The target is a DUF2316 family protein from an uncultured Methanobrevibacter species: MLTQQQIEKTKNELEENFKKTNLTIDGIADELKCSPEYLKRVFNLNSLRIEDPWILRNFLIDYLTQNNTEISPFTALVGNCEDYIFLDSTYINKGEIIE

The starting antibody Fv, numbered sequentially along each chain: VH: DVQLQESGPSLVKPSQTLSLTCSVTGDSIADKHWSWIRKFPGNRLEYMGYVRNEENKKYNPSLKSRISITRDTSKNQYYLDLNSVTTEDTATYYCANGYLEYWGQGTLVTVSA VL: DIVLTQSPATLSVTPGNSVSLSCRASQSVSDELHWYQQKSHESPRLLIKFVSSRASGIPSRFSGSGSGTDFTLSINSVETEDFGMYFCQQAYGQTITFGGGTKLEIK

A model of the two together, with the target as the first chain:
Amino acid sequence: MLTQQQIEKTKNELEENFKKTNLTIDGIADELKCSPEYLKRVFNLNSLRIEDPWILRNFLIDYLTQNNTEISPFTALVGNCEDYIFLDSTYINKGEIIE
Amino acid sequence: DVQLQESGPSLVKPSQTLSLTCSVTGDSIADKHWSWIRKFPGNRLEYMGYVRNEENKKYNPSLKSRISITRDTSKNQYYLDLNSVTTEDTATYYCANGYLEYWGQGTLVTVSA
Amino acid sequence: DIVLTQSPATLSVTPGNSVSLSCRASQSVSDELHWYQQKSHESPRLLIKFVSSRASGIPSRFSGSGSGTDFTLSINSVETEDFGMYFCQQAYGQTITFGGGTKLEIK
């Protein structure tokens, strides 16, 4: 139930962090066990599950942190997924997208 | 265009199970969150829980041992079962979508001997 | 459980005047604070989501503000159709909870 403004900001924040990784869409999709086509849907907040943007967010944060790269902060996907009643945190924490 | 409607008995005896149905029209219930909420006399609202699928449900901890929320996607319906009711379970019961944007009209359930 | 305390319990107002309704949380709820209106014999109606974003079809005289633990619903120039109950609701953490409500009634 994100507002339209939150949707647009989150799409930009995912893209900004993605660009900092110097990874490819295909490479990330392979790590997350989904098709590159579906991953593009996740980047556009058009995925089937509300959890999928969190899986991508966590991947980007973990990757950039391990490579000592500054993270562009998320303004809607904030804090821990366990704090959100409608999110399946067990699914998110597995780190693999089921399309 | 989403519409929800509660149905079920208006009177339940203590120690019995309260069972309600929510019929959803205008959207499929598959892969979405569906909630139950109740309003006690005196205007206190209590969130009861949701179902998304058999592996993804959450219940208010105060009700966890007594509540079950299930669904039937072929009928586009979801259900509330509340076991071992007492007079303190007398309330108006609402079904709603997961983000509580669309609500049913509510059904009063009285628990009385 | 996060407790939401609404004040005042009852607010009497002459149509045309403006009012503010308070909701205070026992701990931070971030921006997961929403407002509902419930008129007699009706279901709750979503007014404001995420503190300040009006739901579809809600008149601009309704606005929300606040952050963290302190939130306000404002109604500029109250109309006769606005009388009824107002509830805040939080969706942060493990459970959803509602405030006890403010009854808005004609003075």

All structures and binding outcomes here are computed predictions, not measurements.

## Step 1

Problem: VH Y99, in CDR-H3, packs against target M1 and F86. Is Y99F predicted to improve binding?

Solution: No; it is about level, and the parent sequence stays. Phenylalanine keeps both contacts, suggesting the hydroxyl is dispensable.

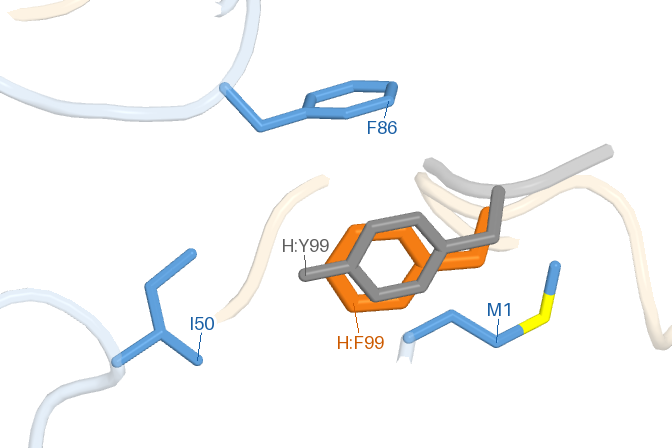
VH Y99F beside target M1, I50 and F86, with the old side chain gray, the new orange and the target blue. Only one of the repeated predictions is pictured each time, with dashes for its possible hydrogen bonds; the discussion ignores those that don't recur across predictions.

## Step 2

Problem: VL S30 has no steady contact, and VL A91 grazes target I85. Sort S30L with A91E: stronger, weaker or unchanged?

Solution: Stronger, by prediction; this becomes the parent sequence. L30 reaches target V78, a plausible hydrophobic gain, while E91 only brushes I85 and F86. VL K49 shifts from target M1 to T3. Neither change can be credited alone.

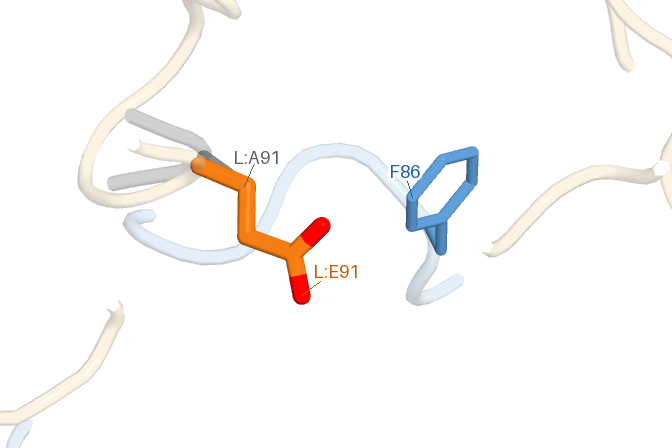
VL A91E beside target F86.

## Step 3

Problem: VH Y50 hydrogen-bonds to target I85's backbone and packs against I85 and F86. VH Y99 touches target M1 and F86, VL L30 touches V78, and VL F50 covers M1, L2, T3 and Q6. Characterise VH Y50I and Y99W with VL L30V and F50Q.

Solution: Strongly unfavourable for predicted binding. W99 keeps its contacts and Q50 bonds to M1's backbone, but I50 loses I85, V30 loses V78 and Q50 loses L2. These losses probably add up.

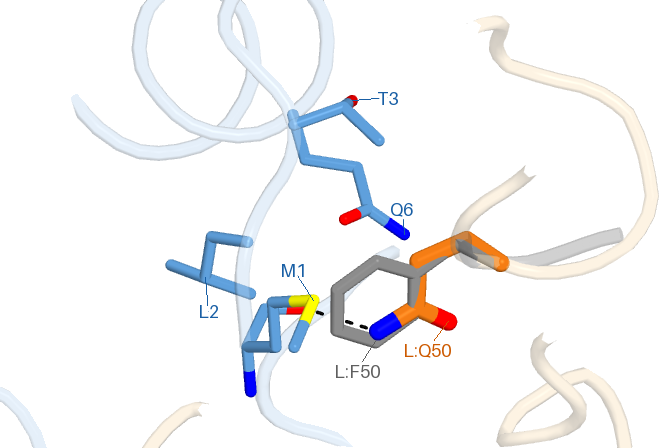
VL F50Q beside target M1, L2, T3 and Q6.

## Step 4

Problem: VH R52 forms a salt bridge with target E51. VL S53 grazes target T3, Y92 packs against D83, and G93 makes backbone bonds with D83 and I85. Do VH R52P and VL S53E, Y92S and G93W enhance predicted binding?

Solution: No, they greatly reduce it, leaving no reliable complex. Losing the salt bridge and a packing ring may contribute.

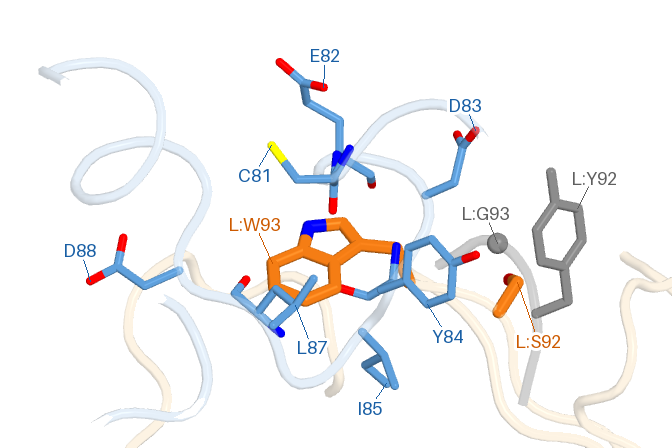
VL G93W and Y92S laid onto the earlier pose, beside target C81–I85, L87 and D88.

## Step 5

Problem: VH Y99 still touches target M1 and F86. Does Y99F help or hinder this newer parent sequence?

Solution: Neither, by prediction. The ring packs as before, and a new hydrogen bond from VH N56 to target D88 brings no evident benefit.

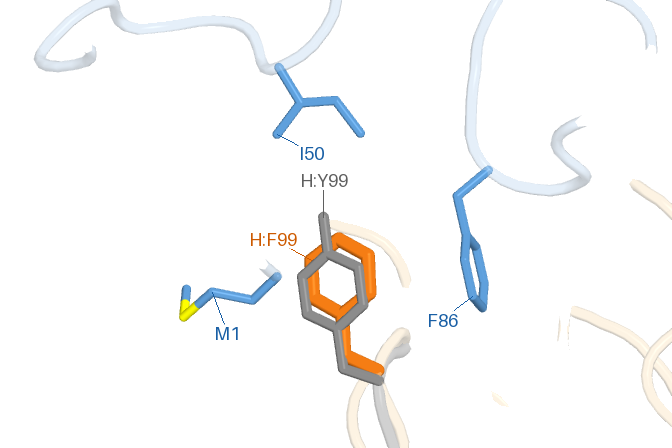
VH Y99F beside target M1, I50 and F86.

## Step 6

Problem: VH N56 and G98 graze target D88 and F86 respectively. VL F50 covers the target's N-terminus, and Y92 packs against D83. Would one anticipate weaker, similar or better predicted binding from VH N56K and G98L with VL F50D and Y92N?

Solution: Predicted binding is far weaker, with no dependable pose. Small polar residues probably cannot replace the two rings, and L98 may crowd F86.

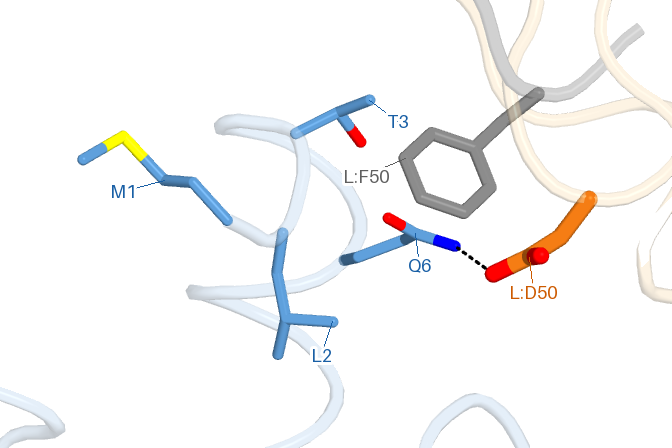
VL F50D beside target M1, L2, T3 and Q6.

## Step 7

Problem: VL G93, in CDR-L3, bonds backbone to backbone with target D83 and I85. Does G93Y improve predicted binding?

Solution: No; it is comparable, and the parent sequence stays. Y93 keeps the D83 bond and adds packing there, and VL Q94 also engages D83. Losing the I85 bond may offset these gains.

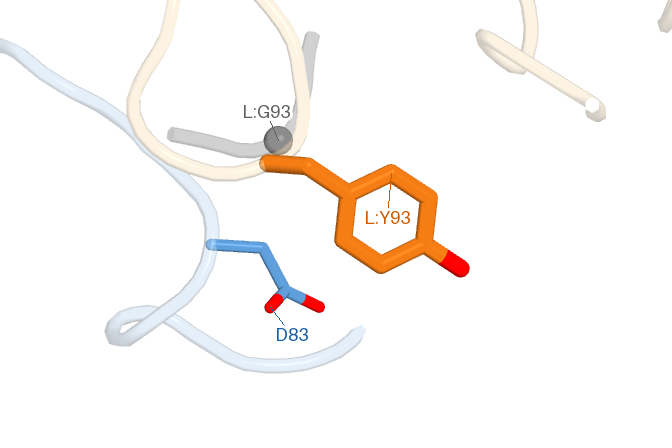
VL G93Y beside target D83.

## Step 8

Problem: VH Y50 and K58 both bond to target I85's backbone, VH Y99 touches M1 and F86, and VL F50 covers the N-terminus. Sort VH Y50W, K58L and Y99W with VL F50Y: stronger, weaker or unchanged?

Solution: Much weaker, by prediction. W99 adds target I50 and VL Y50 bonds to M1's backbone, but both I85 bonds vanish, as does VL Q94's to target E82. Extra bulk apparently cannot replace them.

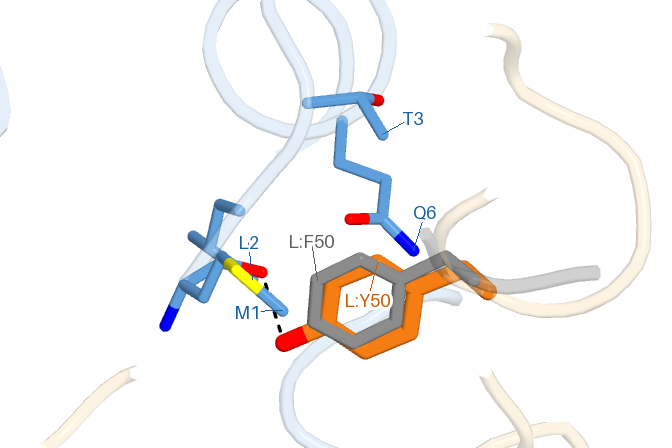
VL F50Y beside target M1, L2, T3 and Q6.

## Step 9

Problem: VH Y50 holds target I85 and F86, while VH G98 skims F86. Characterise Y50A with G98Y.

Solution: Strongly unfavourable in the prediction, with no reliable complex. Alanine lacks both ring and hydroxyl, and tyrosine may not fit where glycine sat.

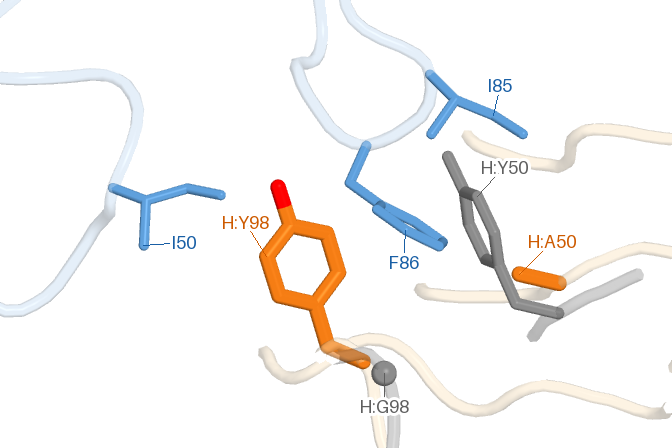
VH G98Y and Y50A beside target I50, I85 and F86.

## Step 10

Problem: VH R52 pairs with target E51, while VL K49, F50 and S53 lie along the target's N-terminus. Do VH R52K and VL K49F, F50S and S53H enhance predicted binding?

Solution: No, they reduce it. F49 touches target M1 and T3, and H53 touches T3, but S50 merely grazes M1. K52 loses the salt bridge, perhaps for lack of reach, and VL G93 loses its bond to target D83.

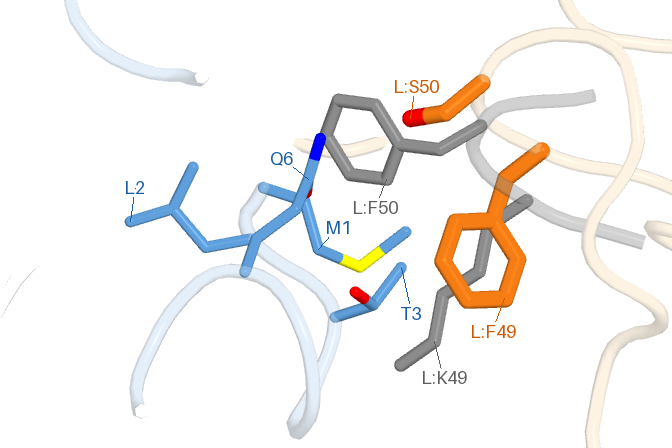
VL F50S and K49F beside target M1, L2, T3 and Q6.

## Step 11

Problem: VL L30 packs against target V78. VH N56 grazes target D88, VL S53 grazes T3, and VL E91 grazes I85 and F86. Do VH N56F and VL L30Y, S53T and E91A help or hinder?

Solution: They hinder predicted binding. Yet F56 packs against target L87 and D88, Y30 adds G79, and T53 packs against T3, while A91 brushes Y84 and I85. These contacts do not explain the decline.

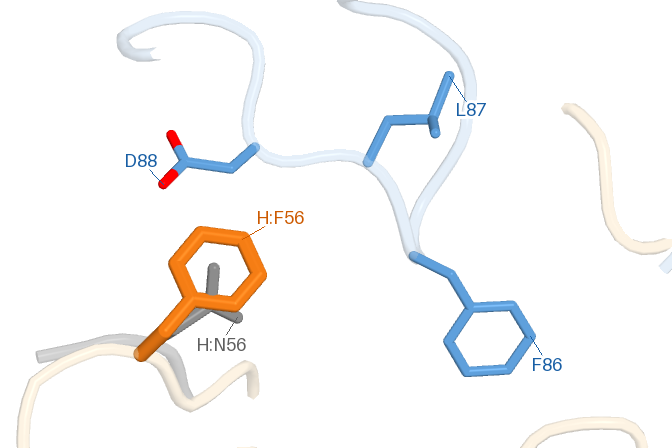
VH N56F beside target F86, L87 and D88.

## Step 12

Problem: VH H33, in CDR-H1, packs against target F86 and hydrogen-bonds to its backbone. Would one anticipate weaker, similar or better predicted binding from H33L?

Solution: Far weaker binding is predicted, with no trustworthy pose. Leucine's side chain cannot hydrogen-bond, so this lone change suggests that histidine's polar ring anchors the interface.

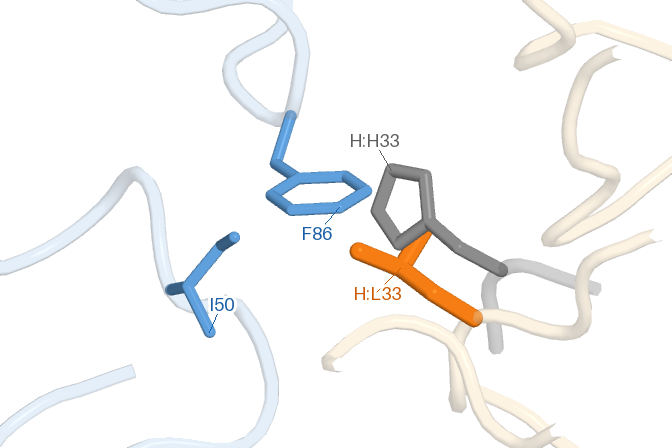
VH H33L beside target I50 and F86.

## Step 13

Problem: VL E32, in CDR-L1, only brushes target Y84. Does E32N improve predicted binding?

Solution: Yes, and it becomes the parent sequence. N32 packs against Y84, VL Y92 gains Y84 packing and a bond to target N80's backbone, and VL Q94 gains a backbone bond with D83. A shorter, neutral residue probably suits a loop carrying acidic E82 and D83.

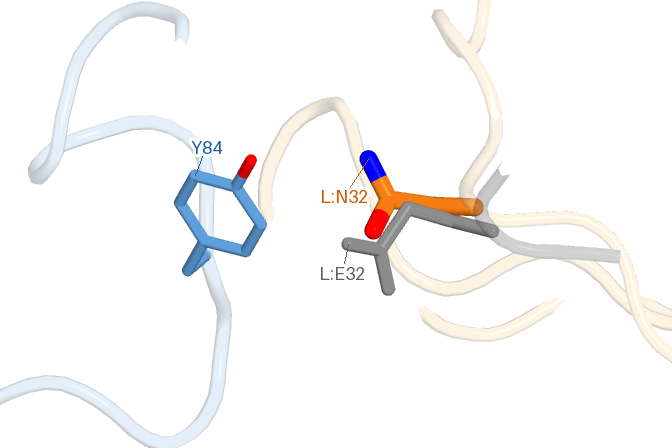
VL E32N beside target Y84.

## Step 14

Problem: VH Y99 touches target M1 and F86, and VL L30 touches V78. VL Y92 bonds to target N80 and D83, and Q94 to D83's backbone. Sort VH Y99R with VL L30F, Y92F and Q94P: stronger, weaker or unchanged?

Solution: Much weaker, by prediction, with no reliable complex. F92 lacks the hydroxyl, P94 lacks a backbone NH, and R99 brings charge to a hydrophobic patch; any could contribute.

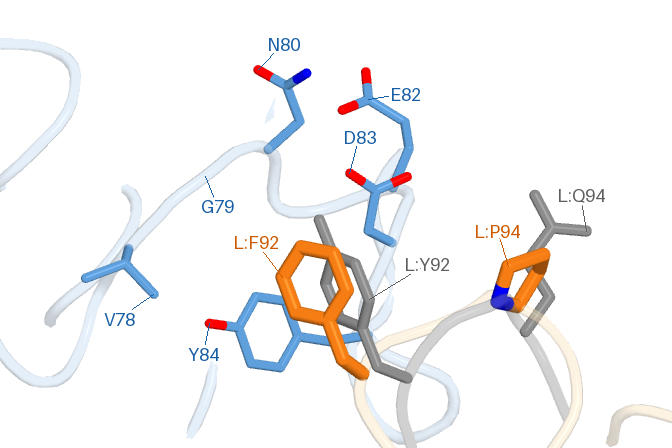
VL Y92F and Q94P beside target V78, G79, N80, E82, D83 and Y84.

## Step 15

Problem: VL F50, in CDR-L2, covers target M1, L2, T3 and Q6. Characterise F50Y.

Solution: Neutral for predicted binding, so the parent sequence stays. Tyrosine keeps all but L2, suggesting that the ring does the work.

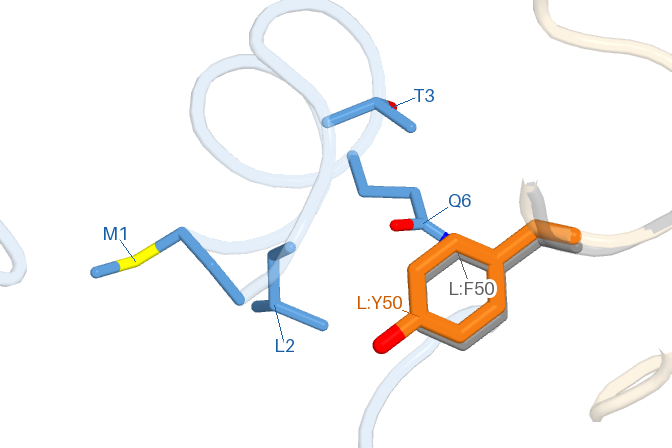
VL F50Y beside target M1, L2, T3 and Q6.

## Step 16

Problem: VH K57 has no steady contact, and VH Y99 touches target M1 and F86. VL S53 grazes target T3, and I96 packs against I85 and F86. Do VH K57I and Y99F with VL S53A and I96L enhance predicted binding?

Solution: Yes, and all are kept. Their own contacts are unchanged, but VL E91 gains a backbone bond with target I85 and packs against F86. Subtle repacking may be responsible, though no change is isolated.

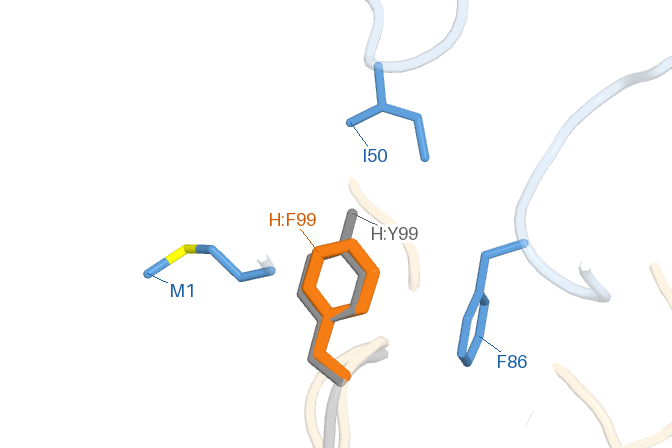
VH Y99F beside target M1, I50 and F86.

## What the target wants

The best design carries VH K57I and Y99F with VL S30L, E32N, S53A, A91E and I96L, and is predicted to bind far better than the start: VH: DVQLQESGPSLVKPSQTLSLTCSVTGDSIADKHWSWIRKFPGNRLEYMGYVRNEENIKYNPSLKSRISITRDTSKNQYYLDLNSVTTEDTATYYCANGFLEYWGQGTLVTVSA VL: DIVLTQSPATLSVTPGNSVSLSCRASQSVLDNLHWYQQKSHESPRLLIKFVSARASGIPSRFSGSGSGTDFTLSINSVETEDFGMYFCQQEYGQTLTFGGGTKLEIK

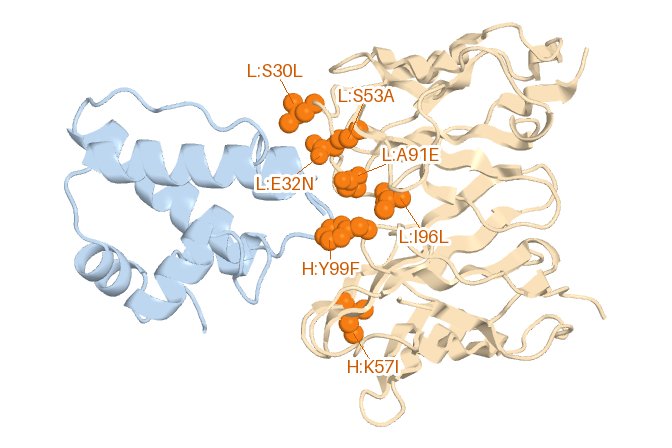
The final complex, target pale blue and binder pale orange, with changed side chains as orange spheres.

The predictions favor gripping target I85 and F86 through both packing and backbone hydrogen bonds. VH H33 and Y50 supply polar rings, supported by VH K58, an aromatic at VH 99, VL E91 and an aliphatic at VL 96.

Along target V78–Y84, they favor hydrophobic VL L30, neutral N32, and hydrogen bonding from Y92 and Q94. The target's N-terminus suits phenylalanine or tyrosine at VL 50, and target E51 suits VH R52.

Avoid leucine at VH 33. Evidence from combined changes also cautions against replacing VH Y50 or R52, enlarging VH G98, or removing the rings at VL 50 and 92. Extra contacts alone do not ensure better predicted binding.